User: The target is a MarR family DNA-binding transcriptional regulator from Rhizobium: MPQKSTGRLARYIPTVQLFSARLVLFHQKMAEKVGLTGTEFKCFRLLEQLGPLSMTALSREVGLKVGTVSGLIDKLEATGFVVRRRDKTDKRRLVLVACPEASARASSLYEEHGEAMAALLETYSEAEFNLLLTFLTDIGNVLARTSSATSEEPPPEPISTRSE

The starting binder is a 72-residue minibinder: SLLEIYSEAYRRVKSGESEESIERVFEKATKYLNSPARRYFFRMKVRLWAYMLDEEEAELFKRVAERVLEEQ

A model of the two together, with the target as the first chain:
Amino acid sequence: MPQKSTGRLARYIPTVQLFSARLVLFHQKMAEKVGLTGTEFKCFRLLEQLGPLSMTALSREVGLKVGTVSGLIDKLEATGFVVRRRDKTDKRRLVLVACPEASARASSLYEEHGEAMAALLETYSEAEFNLLLTFLTDIGNVLARTSSATSEEPPPEPISTRSE
Amino acid sequence: SLLEIYSEAYRRVKSGESEESIERVFEKATKYLNSPARRYFFRMKVRLWAYMLDEEEAELFKRVAERVLEEQ
């Protein structure tokens, strides 16, 4: 039986579902162009944007167990996408860094997309653009909060208890 | 290409070349920095390359790169 929906949620859901499907497909196509799986490419992209990161921090960001991430990083290192370096603040720690040369090559894949996005964003007024940014931030926060609240995993330990 | 520009600027920093020498290399990037998106990614790449340098070299590399962006 089809469900009748007349509110903002009912209009939002089909749009966000299509957007999500296209985003995943776009990510997978970019990953294929550089010879990586979608998950490997996600790790690389997170290191580009958030790095340097420890193995544990990357594992948390990508939502995979450390052992799984370790295997992905071994392949990324062997194929020249990631390097291990000593942490500049604690030289006994290793951190993961997106290889700058690989990052520069991968960036060429996004040039056409980036220019198309810039052109699209210019079609909105400043007020409309700021609202769009706020909306994306707000739904991102909702997703983070609601996926964490329903997780079967225990809550993250407070920082004070982890320093033992 | 931008890769060649980053690589050469990195090499000049490692070689101890003058700030002006490094700046001349980054100025070649200007023709590629013609949109907000390209400027954003330029800063991200500069940060990645700077991580491969020691602290003093990294600050020089970032300072010169940012100066080129500001001149636009």

Where do they meet?

Reply: Mainly along the binder's third helix, which lies across the target's Glu48, strand residues including Val83 and Val97, and the helical stretch from Pro100 to Glu115. All structures and outcomes here are computed predictions that no measurement has verified.

User: True or false: Tyr51Lys in the binder would favor binding.

Reply: False; it is predicted to weaken binding. Tyr51 rests against the target's Pro52, Lys88, Val95 and Val97. With lysine, the binder has no reliable placement, perhaps because a positive charge suits this partly basic patch poorly.

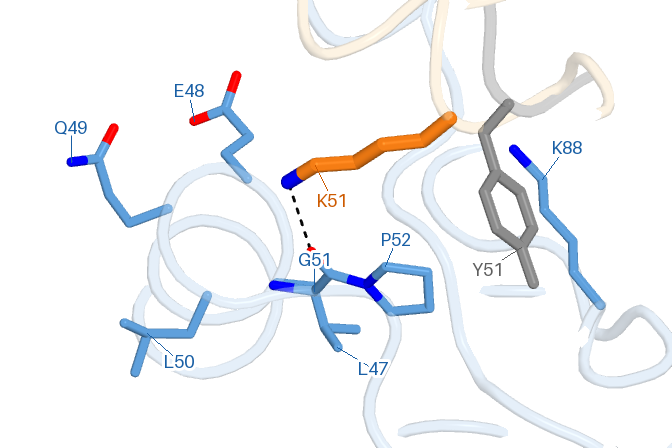
Tyr51Lys near the target's Pro52 and Lys88, with the old side chain gray, the new one orange and target residues blue. These views use one predicted model apiece and draw its polar contacts as dashes; only those that persist from model to model count as bonds in the text.

User: Up, down or flat for Arg38His?

Reply: Flat, as modelled. The salt bridge to the target's Glu115 disappears and histidine finds no lasting partner, so that bridge seems dispensable.

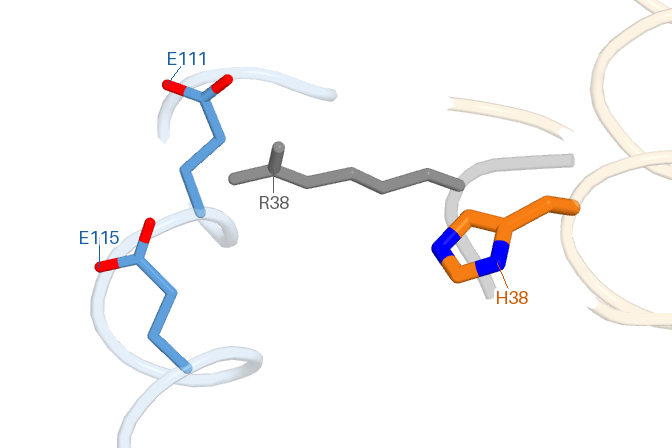
Arg38His with the target's Glu111 and Glu115.

User: What happens to binding with Leu53Ile?

Reply: It is predicted to stay put. This loop residue hydrogen-bonds to the target's Lys88 through its backbone, which isoleucine does equally well.

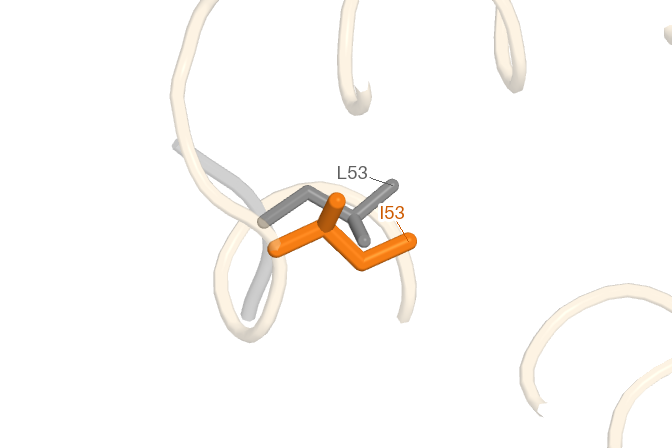
Leu53Ile, with no target residue close enough to draw.

User: What's the verdict on Lys45Arg with Tyr51Glu?

Reply: Unfavorable: weaker predicted binding. Lys45, in the third helix, forms a salt bridge with the target's Glu48 and hydrogen bonds with Ser103 and Ser107. With it and the Tyr51 ring both replaced, the binder's position becomes uncertain, and neither change can be blamed individually.

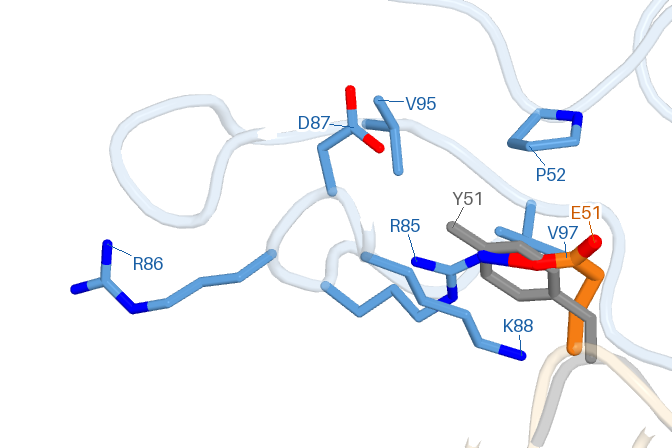
Tyr51Glu near the target's Pro52, Arg85, Lys88 and Val97.

User: Gain, loss or no change from Ser7Arg?

Reply: A predicted gain. Ser7, in the first helix, has no steady contact, while arginine reaches the target's Glu101 and forms a salt bridge, the likely source of the benefit. The binder's Leu3 and Tyr6 also pick up contacts with the target's Arg105 and Ala104, respectively. This variant becomes the template, the design that further changes build on.

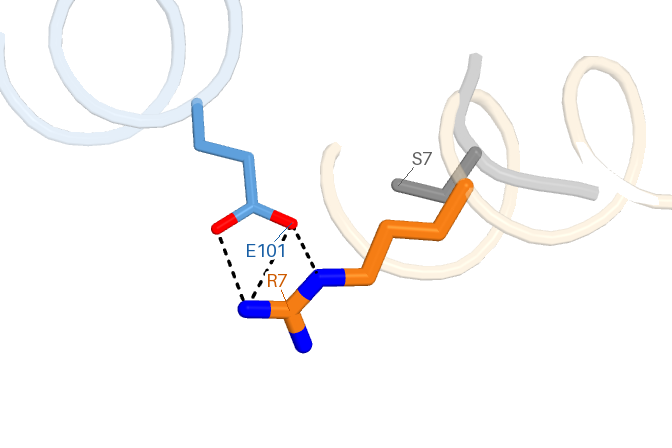
Ser7Arg with the target's Glu101.

User: True or false: Asp54Thr would improve on the template.

Reply: False; predicted binding is about the same. Neither residue at this loop position holds on to the target, and new contacts from the binder's Met44 and Arg47 bring no evident benefit.

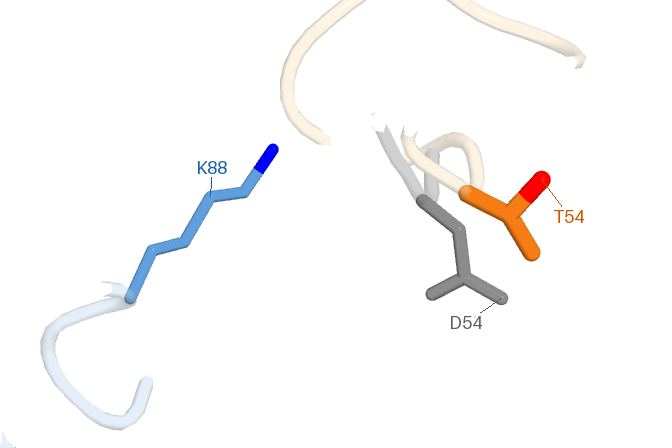
Asp54Thr near the target's Lys88.

User: Does Lys45Val send binding up, down or leave it flat?

Reply: Up, by a large predicted margin. Valine gives up lysine's salt bridge and hydrogen bonds but still nestles against the target's Ser103 and Ala104. Elsewhere, the binder's Pro36, Arg38 and Phe41 gain contacts with the target's Ala118, Glu111 and Ser107, respectively. A compact nonpolar side chain may let the helix settle more closely. This is the new template.

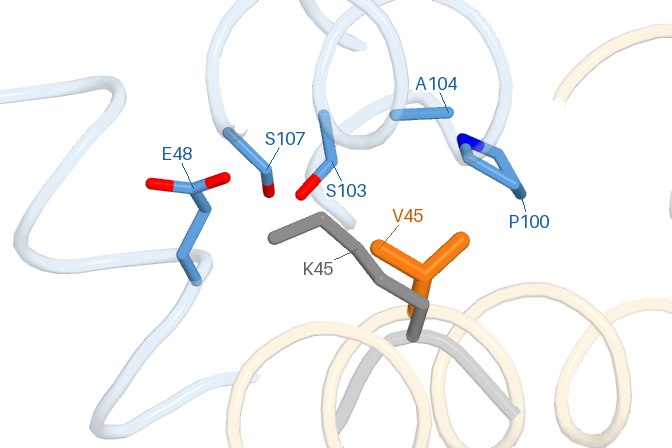
Lys45Val amid the target's Glu48, Ser103, Ala104 and Ser107.

User: What becomes of binding with Met44Gln?

Reply: It likely stays where it is, by the prediction. Glutamine keeps methionine's contact with the target's Glu48 and adds a hydrogen bond to it, which may only repay the cost of taking polar groups out of water.

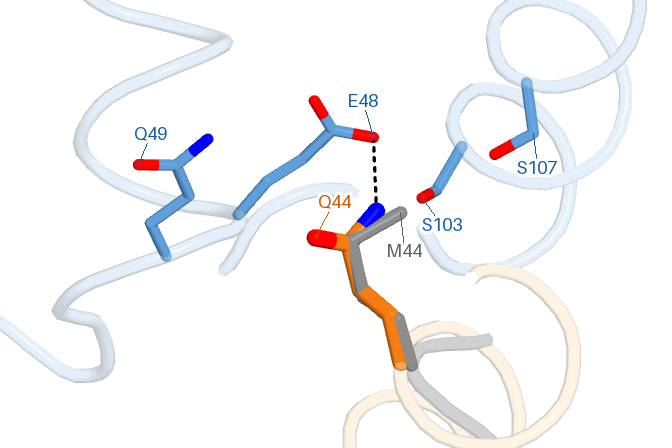
Met44Gln beside the target's Glu48 and Gln49.

User: And the verdict on Ser35Tyr with Phe41Tyr?

Reply: Indifferent: no real change is predicted. In the loop, Tyr35 leans on the target's Glu115 where serine made a hydrogen bond. In the third helix, Tyr41 lies against the target's Ser107 and Tyr110, as phenylalanine does.

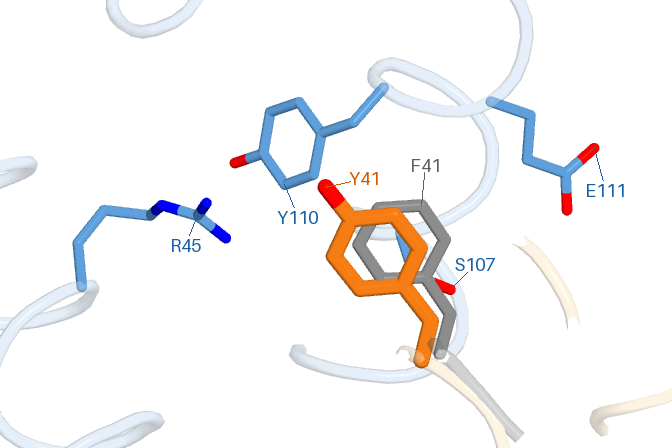
Phe41Tyr near the target's Ser107, Tyr110 and Glu111.

User: Is Met44Tyr a gain, a loss or no change?

Reply: A large predicted loss. Tyrosine still touches the target's Glu48, so the contacts don't explain the drop. Since methionine and glutamine both fit, a bulky, rigid ring may be the problem.

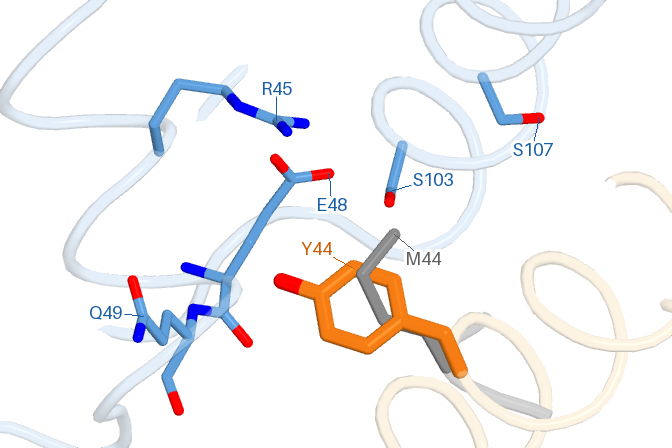
Met44Tyr near the target's Arg45, Glu48 and Gln49.

User: True or false: Val45Leu would favor binding.

Reply: False; weaker binding is expected. Leucine meets the same target residues, Ser103 and Ala104, but the binder's Tyr6 loses the target's Ala104 and its Arg38 loses Glu111. The larger side chain may prop the surfaces apart.

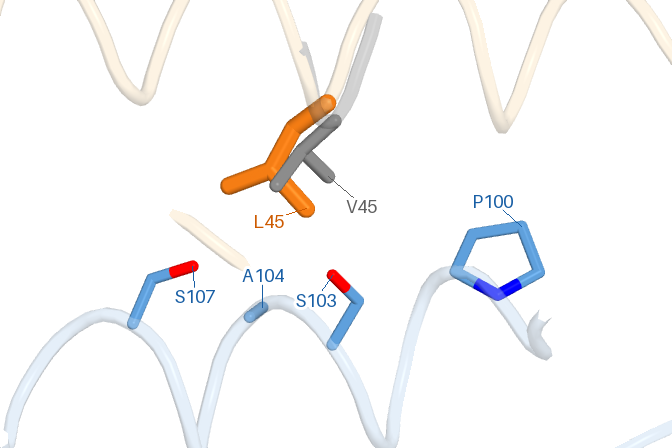
Val45Leu facing the target's Ser103 and Ala104.

User: Up, down or flat for Tyr51Glu with Met52Leu?

Reply: Up, in the prediction. At the end of the third helix, Glu51 keeps tyrosine's contacts with the target's Pro52 and Val97, and adds a salt bridge and a backbone hydrogen bond with Arg85. Leu52 retains the target's Val83 and Pro100 but lacks methionine's contacts with Arg85 and Val97.

The charge pairing is a plausible cause, though neither change is tested alone, and Glu51 fared poorly alongside Lys45Arg in the starting design. Both changes enter the template.

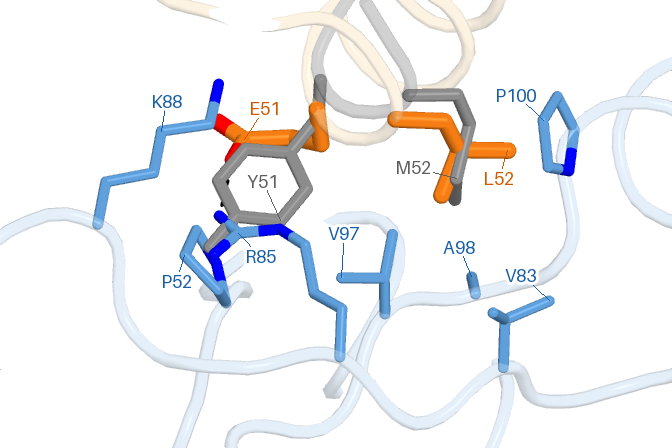
Tyr51Glu and Met52Leu with the target's Pro52, Val83, Arg85, Val97 and Pro100.

User: What does Phe41His do to binding?

Reply: It is predicted to go down. Phenylalanine spans the target's Ser107, Tyr110 and Glu111, whereas histidine keeps only Ser107, and the binder's Ala37 slips off the target's Glu115. The smaller, more polar ring seems to cover this surface less well than phenylalanine or tyrosine.

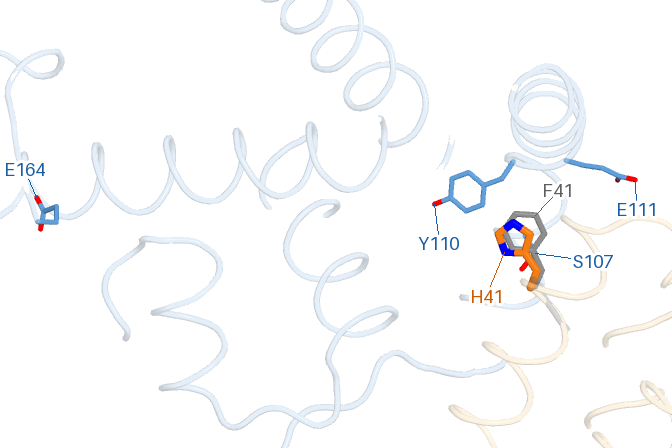
Phe41His near the target's Ser107, Tyr110 and Glu111.

User: What's the verdict on Leu3Ile with Met44Gln?

Reply: Indifferent: predicted binding holds level. In the first helix, Ile3 touches the target's Ala104 and Arg105 where leucine touched Glu101. Gln44 hydrogen-bonds to the target's Glu48, Gln49 and Ser103, while the binder's Leu48 loses contact with Glu48. Again, added hydrogen bonds come without a net benefit.

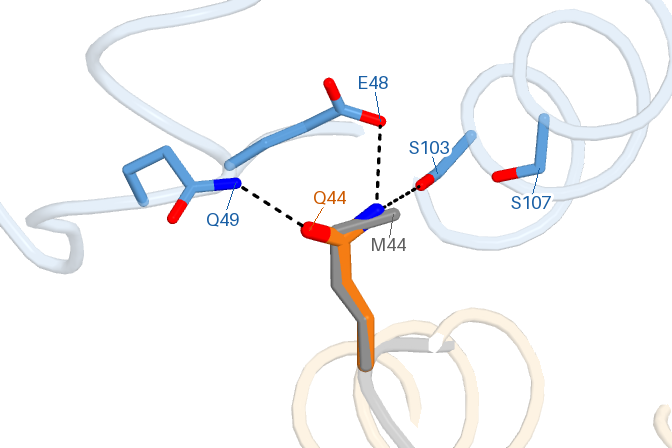
Met44Gln with the target's Glu48, Gln49 and Ser103.

User: Gain, loss or no change from Val45Gln?

Reply: A loss, as computed. Glutamine keeps valine's contacts and adds a hydrogen bond to the target's Ser103, but the binder's Tyr6 and Ala37 lose the target's Ala104 and Glu115, respectively. As with lysine and leucine, length seems to be the liability.

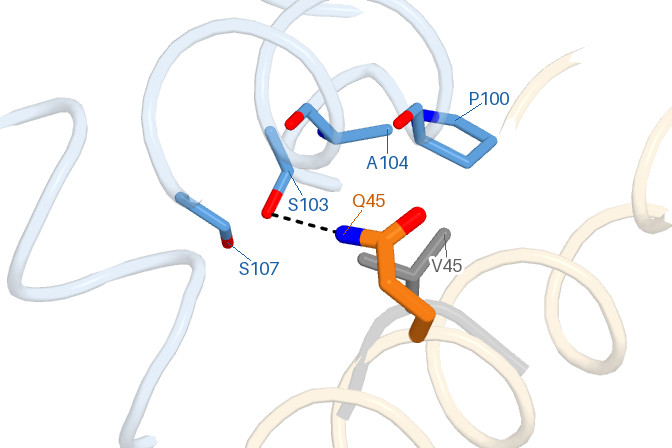
Val45Gln facing the target's Ser103 and Ala104.

User: True or false: Ala50Ser would strengthen binding.

Reply: False; it is predicted to make little difference. Ala50, late in the third helix, has a backbone hydrogen bond to the target's Lys88, which serine only grazes. That bond appears to matter little.

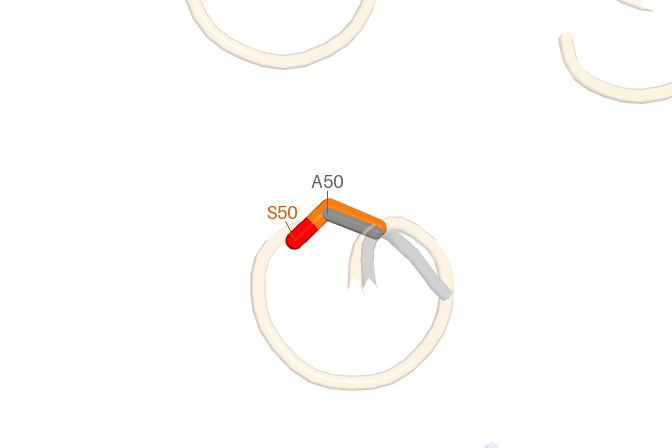
Ala50Ser, with no target residue near enough to show.

User: Which design comes out best overall?

Reply: The template carrying Ser7Arg, Lys45Val, Tyr51Glu and Met52Leu, which has a confidently modelled interface and is predicted to bind far better than the start: SLLEIYREAYRRVKSGESEESIERVFEKATKYLNSPARRYFFRMVVRLWAELLDEEEAELFKRVAERVLEEQ

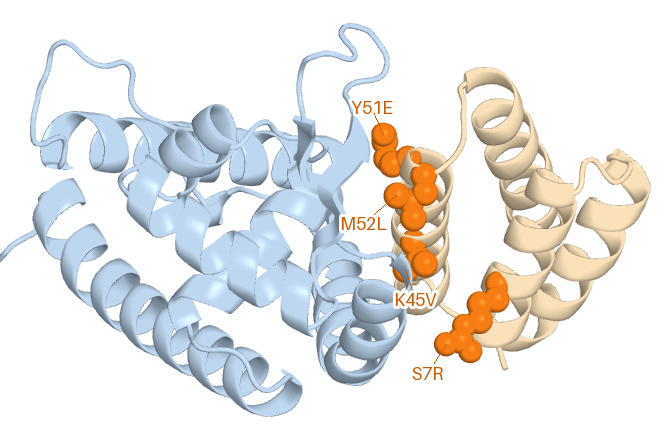
The final complex, with the target pale blue, the binder pale orange and side chains that differ from the start as orange spheres.

User: So what does this target want from a binder?

Reply: The predictions favor a closely seated third helix, with compact valine at binder position 45 against the target's Ser103 and Ala104. They favor phenylalanine, or possibly tyrosine, at 41 over the target's Tyr110, and a flexible side chain at 44 beside its Glu48. The binder's Leu48 and Trp49 cover the area around the target's Pro100 throughout, though neither is varied.

On the flanks, they favor arginine at binder position 7 for the target's Glu101, and glutamate at 51 for its Arg85, together with leucine at 52. Binder positions 38, 50, 53 and 54 tolerate the changes tried.

They argue against longer side chains at 45, tyrosine at 44, histidine at 41 and lysine at 51. Here, a close fit appears to count for more than extra hydrogen bonds.